# Editing an antibody against a DUF4440 protein

The surface covered here is a patch of helix, strand and loop, part charged and part hydrophobic, on a DUF4440 domain-containing protein from a Rhodospirillaceae bacterium. The binder is an antibody Fv. Every structure and binding verdict below comes from computation, not experiment.

Target: MTRRDELVTEVVDLLARYQQAIETGTRDEIQTMVHLPVGYITEDDVQMRERYPFDPVKLREVTGFHHGKSEYDVIAVDETKAHIQITATRMRADDSPIEYVSAFYILQKRDGTWKIAAFSGIRTEA

Starting binder: VH: EVQLQQSGAEVVRSGASVKLSCTASGFTITDHVIHWVKQRPEKGLEWIGWIVPGINIKYVPKFQGKATMTADTSSNTAYLQLSSLTSEDTAVYYCNADSKDPSDDFNYWGQGTLVTVSA VL: DIVMTQSQKFMSTSVGDRVSITCKASQNVDDYLAWYQQKPGQSPKLMIYSASYRATGVPDRFTGSGSGTDFTLTISNMQSEDLADYFCQQSLNGTVTFGAGTKLELK

Here is the predicted structure of the unmutated complex.
Amino acid sequence: MTRRDELVTEVVDLLARYQQAIETGTRDEIQTMVHLPVGYITEDDVQMRERYPFDPVKLREVTGFHHGKSEYDVIAVDETKAHIQITATRMRADDSPIEYVSAFYILQKRDGTWKIAAFSGIRTEA
Amino acid sequence: EVQLQQSGAEVVRSGASVKLSCTASGFTITDHVIHWVKQRPEKGLEWIGWIVPGINIKYVPKFQGKATMTADTSSNTAYLQLSSLTSEDTAVYYCNADSKDPSDDFNYWGQGTLVTVSA
Amino acid sequence: DIVMTQSQKFMSTSVGDRVSITCKASQNVDDYLAWYQQKPGQSPKLMIYSASYRATGVPDRFTGSGSGTDFTLTISNMQSEDLADYFCQQSLNGTVTFGAGTKLELK
Repeated sequence: MTRRDELVTEVVDLLARYQQAIETGTRDEIQTMVHLPVGYITEDDVQMRERYPFDPVKLREVTGFHHGKSEYDVIAVDETKAHIQITATRMRADDSPIEYVSAFYILQKRDGTWKIAAFSGIRTEA
Repeated sequence: EVQLQQSGAEVVRSGASVKLSCTASGFTITDHVIHWVKQRPEKGLEWIGWIVPGINIKYVPKFQGKATMTADTSSNTAYLQLSSLTSEDTAVYYCNADSKDPSDDFNYWGQGTLVTVSA
Repeated sequence: DIVMTQSQKFMSTSVGDRVSITCKASQNVDDYLAWYQQKPGQSPKLMIYSASYRATGVPDRFTGSGSGTDFTLTISNMQSEDLADYFCQQSLNGTVTFGAGTKLELK
């Protein structure tokens, strides 16, 4: 097992917990996995947010999101930073699809802990 | 151009019902959260509830039974029906389209519809 | 039931002044706080969301601050077009309540 393989395992493990918190958790739980302030690239600007910008409880309530299926593509990783593309299908409780999402994440390891430092979502077609 | 166009002013009898409309242009109502808000000069703004067409509805408890929110996706129109009208229902009613994403600043209001309840 | 209190109903001001409008929540609403502007005969317009972020097209003389229970909307270098009613709004837990408003008037 290479050092790269070990690092990939670490960052994918963080993102799996993050995706689980989106499915069943709260914004406060997500914020333990995010460096604050966090970089958030919108359609129009770049923001440094003192709070994680999404509320997963509200998101589930207004979209009907119940669970998702995610794929992780680790573009680059070293001892302190990682670049990861996530693609996901958001589904209702009956497994019908709601939407397909794509986002690029920048992770940073500080004091032995990987957290999300910045991210950008891009609308994709199914 | 993003716009919410509300139906015209209503004068209705006490005890009757009225159905107000809110038609969107420049965006699709199923992609948004649609709120209804009541405004009286002495009482300020009162939130009635929101509807996410085809997904979910939430009402303030005092408006459950009074207000019914619906939507017609084919006409891109949200509706507010008010039943058993009393003088307390005399107000301006706004529709407001908000993003499903709470970090987004998408926020547009209709021009308001005056409902006047006569005895 | 979260009550939003704007203690000043009216504020007298002059063009060029720095104006601060306050809003107090009856319980912690985190950053789920917005500010709206409403001019006579018009619908409300979103000015500030998430306590401190300006909506698109809002001049940078408008600044939102605070978190939890105490919030402030500040207008630096007040302009005549800023004369309006200003309402705070909380949206914690998918419910919405508004403050009673603060009306800016010329001295």

Numbering is sequential along each chain. Binder residues are marked VH or VL; unmarked residues are the target's. Each design is built on, and compared with, the running best.

## Design 1: VL T56S/G94N

Problem: VL T56 in CDR-L2 grazes D44, and VL G94 in CDR-L3 grazes K58 and E61. What's the likely effect of VL T56S/G94N?

Solution: Likely a gain in binding, and this becomes the running best. VL S56 hydrogen-bonds to D44, while VL N94 lies against K58 and E61 and hydrogen-bonds to the latter. Either new bond may help.

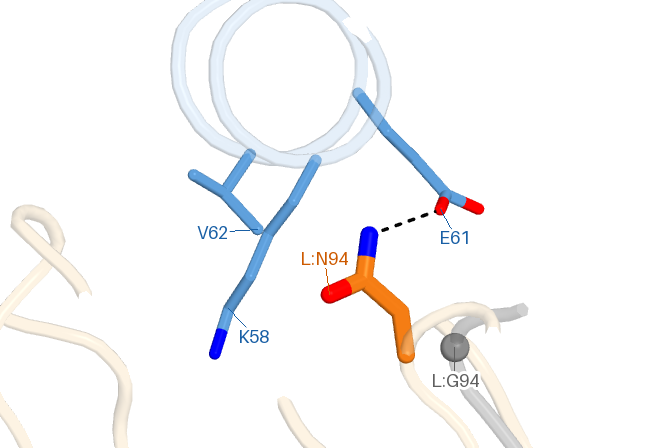
VL G94N beside K58, E61 and V62, with the old side chain gray, the new one orange and target residues blue. These views use one predicted model apiece and draw its polar contacts as dashes; some don't hold up in repeat predictions, and the text doesn't count them.

## Design 2: VH D101E/VL D31N

Problem: VH D101 in CDR-H3 rests on F54, and VL D31 in CDR-L1 forms a salt bridge with R27. Do these edits sacrifice predicted binding strength?

Solution: Yes, a great deal. The pose shifts, and VH E101 pairs with R90 but nears the like-charged E99. VL N31 holds no steady contact, so the lost R27 bridge is one plausible cause.

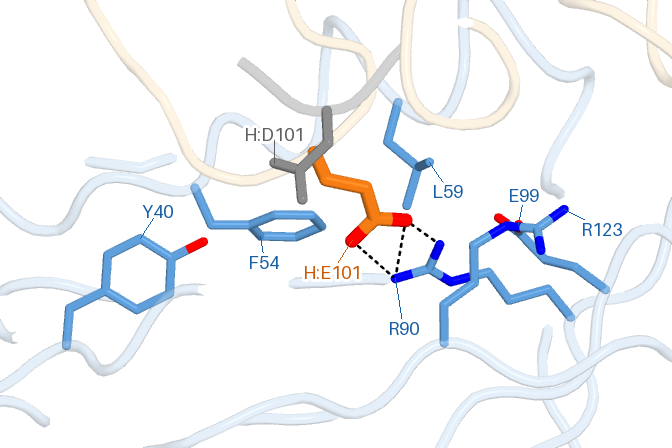
VH D101E among F54, R90, E99 and R123.

## Design 3: VH W50L/VL S56R

Problem: VH W50 in CDR-H2 covers E61 and V62, and VL S56 hydrogen-bonds to D44. Classify the variant's predicted effect as affinity-enhancing, affinity-reducing or neutral.

Solution: Affinity-reducing, as modelled. VL R56 gains salt bridges to E43 and D44, but VH L50 loses touch with the target. The broad ring probably gives more than the new charge pairs repay.

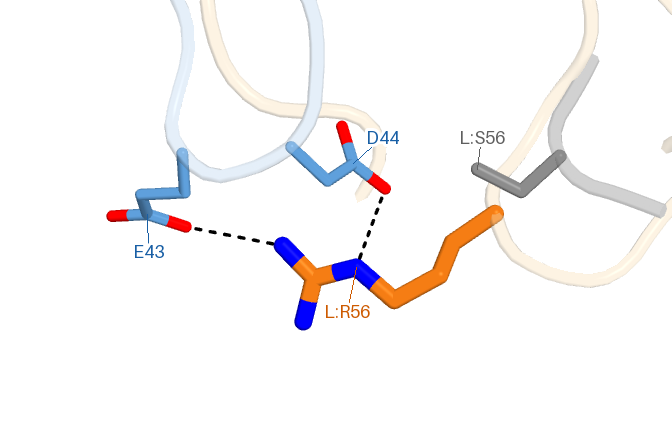
VL S56R beside E43 and D44.

## Design 4: VH W50R/S103Q/VL Y49I

Problem: VH W50 covers E61 and V62. VH S103 in CDR-H3 hydrogen-bonds to Y40 and touches P53 and F54; framework VL Y49 hydrogen-bonds to Q47. Is the predicted effect beneficial, detrimental or neutral?

Solution: Strongly detrimental. VH Q103 also reaches F119, but VL I49 loses contact, VH R50 only skims the helix, and VH V33 leaves V62. Uncovering that hydrophobic valine may be the main cost.

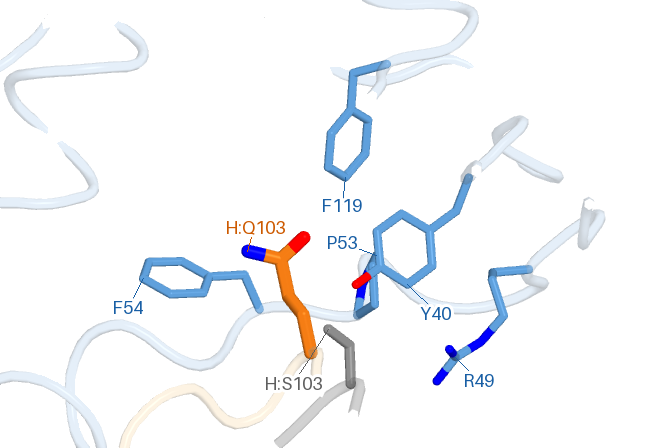
VH S103Q among Y40, P53, F54 and F119.

## Design 5: VH D101E/VL D30G

Problem: VH D101 rests on F54, and VL D30 in CDR-L1 bridges R27 and R51. What's the likely effect of editing both?

Solution: Likely a large loss in binding. VH E101 pairs with R90 and R123, again near E99. VL G30 merely brushes R51, and two CDR-L2 hydrogen bonds disappear. Removing an acid beside the arginines may be responsible.

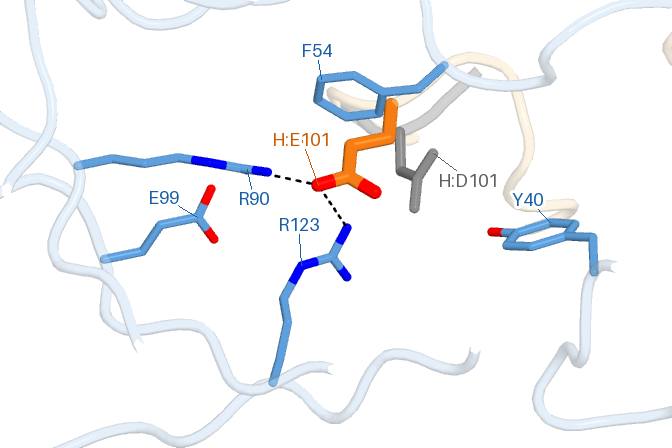
VH D101E among F54, R90, E99 and R123.

## Design 6: VH T28S/P102R

Problem: VH T28 in CDR-H1 has no steady contact, and VH P102 in CDR-H3 skims P53, F54 and D55. Does VH T28S/P102R sacrifice predicted strength?

Solution: No, predicted strength improves, giving a new running best. VH S28 remains out of contact. VH R102 lies against Y40 and P53, and its backbone hydrogen-bonds to K58. The pose shifts, bringing VH D31 to R123 and VH I55 to I98. Replacing the rigid proline may let the loop settle differently, though neither edit is tested alone.

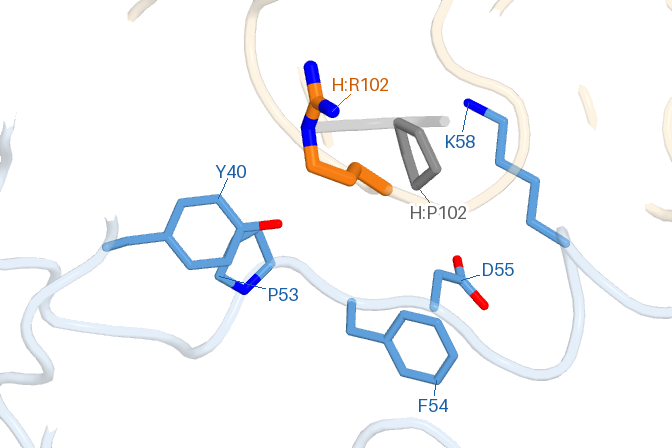
VH P102R among Y40, P53, F54, D55 and K58.

## Design 7: VH I55N/D98E

Problem: VH I55 in CDR-H2 sits against T63 and I98, and VH D98 in CDR-H3 pairs with K58. How would you classify the predicted effect on affinity?

Solution: Affinity-reducing, as modelled. VH E98 keeps its bridge, and VH N55 hydrogen-bonds to R92 but leaves I98. The pose moves, parting VH R102 from Y40. Lost hydrophobic contact may contribute.

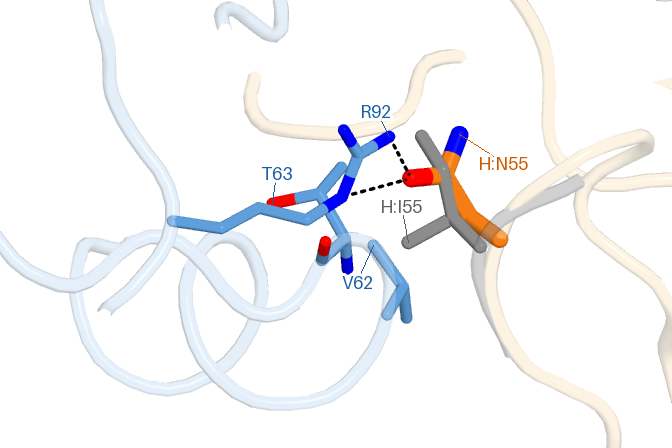
VH I55N near V62, T63 and R92, with the old binder laid onto the new pose.

## Design 8: VL Y49F/Y53F

Problem: VL Y49 grazes R51, and VL Y53 in CDR-L2 leans on it. Choose a predicted label: beneficial, detrimental or neutral.

Solution: Neutral, so the running best stands. VL F53 still leans on R51, while VL F49 makes no steady contact. Both hydroxyls seem dispensable in this pose.

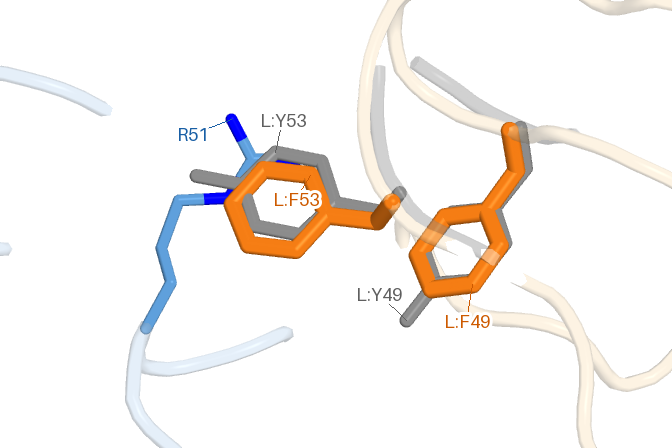
VL Y49F/Y53F beside R51.

## Design 9: VH I55Y/VL N93T/N94Q

Problem: VH I55 contacts T63 and I98. In CDR-L3, VL N93 brushes E61 and VL N94 touches V62. What's the likely effect?

Solution: Likely a loss in binding. VH Y55 hydrogen-bonds to R92 and I98 but leaves T63. VL T93 loses contact, VL Q94 turns to E61, and VH N56 loses its bond to the V62 backbone. A looser hold on this helix may explain it.

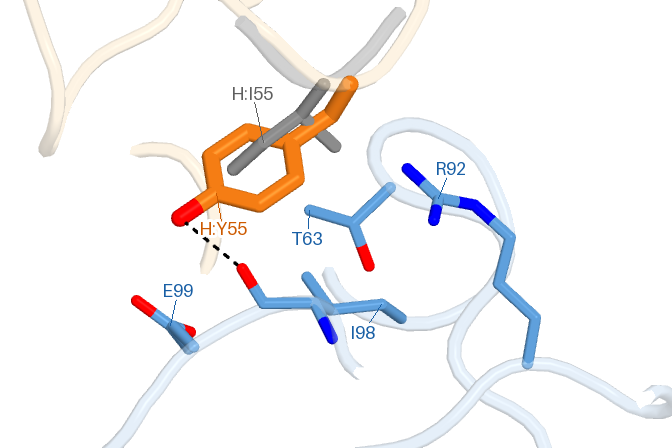
VH I55Y among T63, R92, I98 and E99.

## Design 10: VH V33I/N56F/VL Y53K

Problem: VH V33 in CDR-H1 touches V62, VH N56 in CDR-H2 hydrogen-bonds to that residue's backbone, and VL Y53 leans on R51. Is predicted strength sacrificed?

Solution: Yes, severely. No reliable pose emerges, so contacts cannot explain it. In principle, phenylalanine cannot replace the amide's hydrogen bond, and lysine could repel R51.

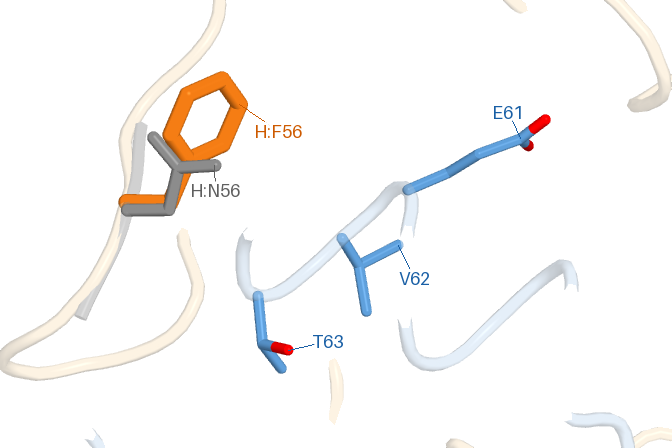
VH N56F near E61, V62 and T63, with the variant laid onto the earlier pose.

## Design 11: VH D101W/VL D31W

Problem: VH D101 now bridges R90 and R123, touches F54 and L59, and bonds backbone to backbone with D55. VL D31 bridges R27 and R51. Is the variant predicted to enhance, reduce or preserve affinity?

Solution: It is predicted to reduce affinity. VH W101 keeps the hydrophobic and backbone contacts, while VL W31 only grazes R27 and D55. The rings apparently cannot make up for the lost salt bridges.

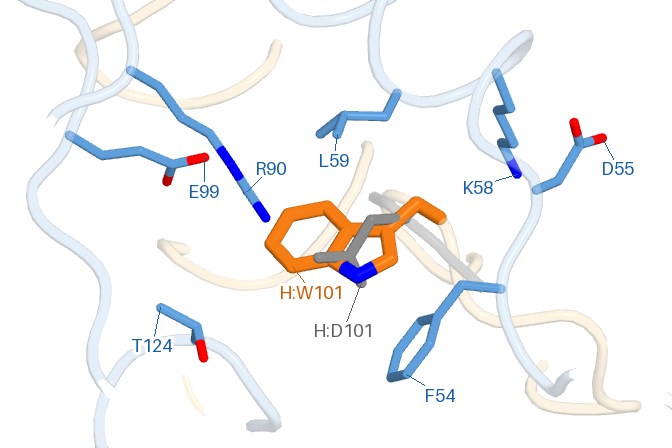
VH D101W among F54, D55, L59 and R90.

## Design 12: VH R102N/S103F

Problem: VH R102 lies against Y40 and P53, and VH S103 hydrogen-bonds to R27, D55 and the P53 backbone. Which predicted label fits: beneficial, detrimental or neutral?

Solution: Detrimental. VH N102 hydrogen-bonds to Y40 and the F54 backbone, but VH F103 loses the bonds to R27 and D55, and VH D104 loses its bridge to R49. This charged spot may suit a ring poorly.

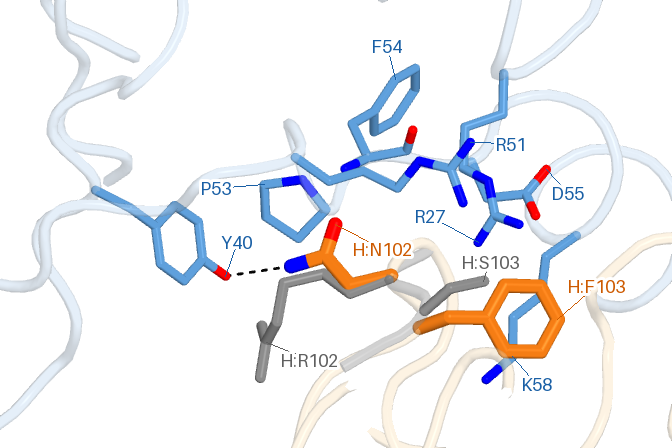
VH R102N/S103F among R27, Y40, P53, F54 and D55.

## Design 13: VH V33G/I55L/VL D31Y

Problem: VH V33 touches V62, VH I55 contacts T63 and I98, and VL D31 bridges R27 and R51. What's the likely effect?

Solution: Likely a large loss in binding. The placement is too uncertain to read contacts, though losing both a hydrophobic side chain and an arginine-facing acid could plausibly matter.

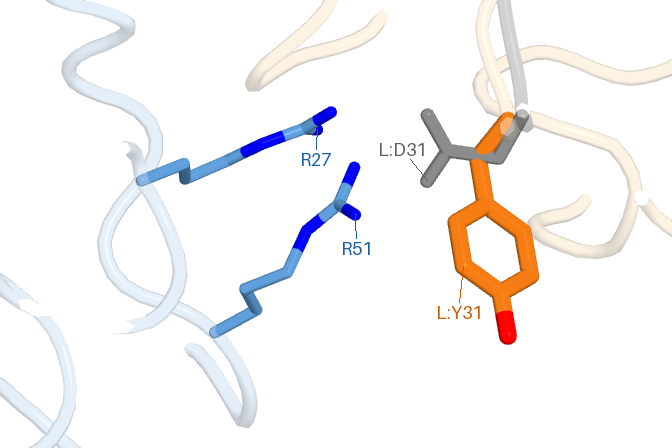
VL D31Y near R27 and R51, with the variant laid onto the earlier pose.

## Design 14: VH D101H/VL D31S

Problem: VH D101 pairs with R90 and R123, and VL D31 with R27 and R51. Do these edits sacrifice predicted strength?

Solution: Yes, predicted strength falls. VH H101 keeps F54, L59 and D55 but forms no salt bridge, and VL S31 loses contact. Polarity alone seems a poor substitute for negative charge.

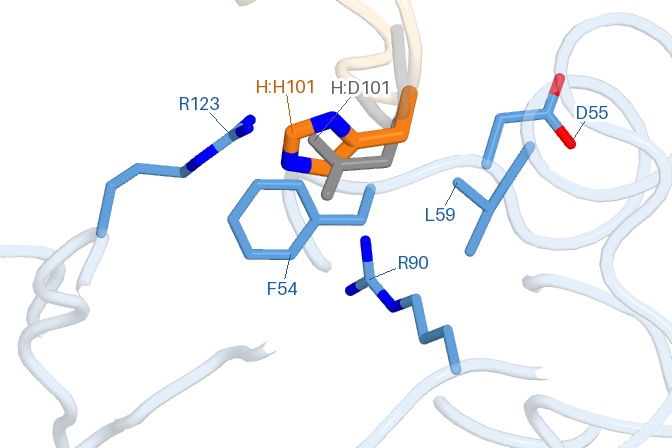
VH D101H among F54, D55, L59, R90 and R123.

## Design 15: VH D101E/S103D/VL N94G

Problem: VH D101 bridges R90 and R123, VH S103 hydrogen-bonds to R27 and D55, and VL N94 touches V62. Classify the predicted effect on affinity.

Solution: Affinity-enhancing, as modelled, and all three edits are kept. VH E101 retains R90, VH D103 bridges R27 and R51, and the restored VL G94 bonds to E61 through its backbone. The added acid may help, though it is not isolated. VH D101E also appears in two losing designs, but there the pose differs and a CDR-L1 acid is removed.

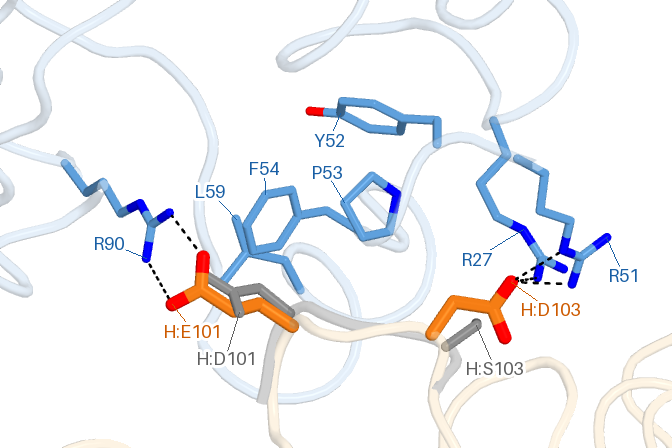
VH D101E/S103D among R27, R51, P53, F54, L59 and R90.

## What this target wants

Design 15 is the overall best, with a confidently modelled interface and far better predicted binding than the start. It carries VH T28S/D101E/P102R/S103D and VL T56S.

Final binder: VH: EVQLQQSGAEVVRSGASVKLSCTASGFSITDHVIHWVKQRPEKGLEWIGWIVPGINIKYVPKFQGKATMTADTSSNTAYLQLSSLTSEDTAVYYCNADSKERDDDFNYWGQGTLVTVSA VL: DIVMTQSQKFMSTSVGDRVSITCKASQNVDDYLAWYQQKPGQSPKLMIYSASYRASGVPDRFTGSGSGTDFTLTISNMQSEDLADYFCQQSLNGTVTFGAGTKLELK

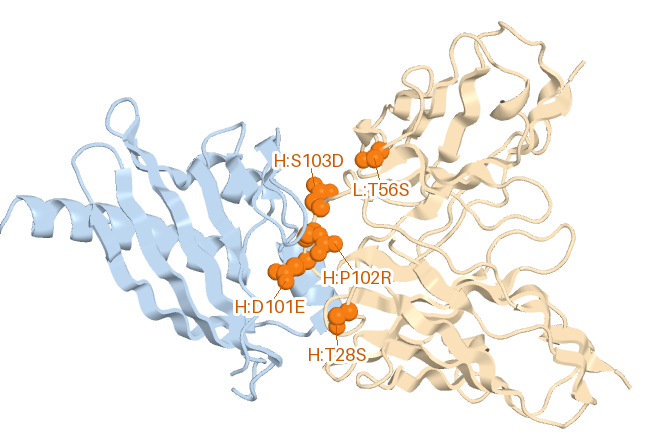
The final complex, target pale blue and binder pale orange, with changed side chains as orange spheres.

Because edits always come in groups, preferences at single positions are inferences. The predictions favor acids facing the target's basic residues: VL D31 and VH D103 at R27 and R51, an acid at VH 101 for R90, and VH D98 at K58. They also favor hydrophobic cover, with VH V33, W50 and V52 around V62, VH I55 against T63 and I98, and the long VH R102 side chain along Y40 and F54. VH N56 supplies an amide for the V62 backbone.

They disfavor neutralizing VL D30, VL D31 or VH D101, replacing VH W50 or I55, and putting a ring at VH 103. New hydrogen bonds or salt bridges elsewhere do not appear to repay those losses.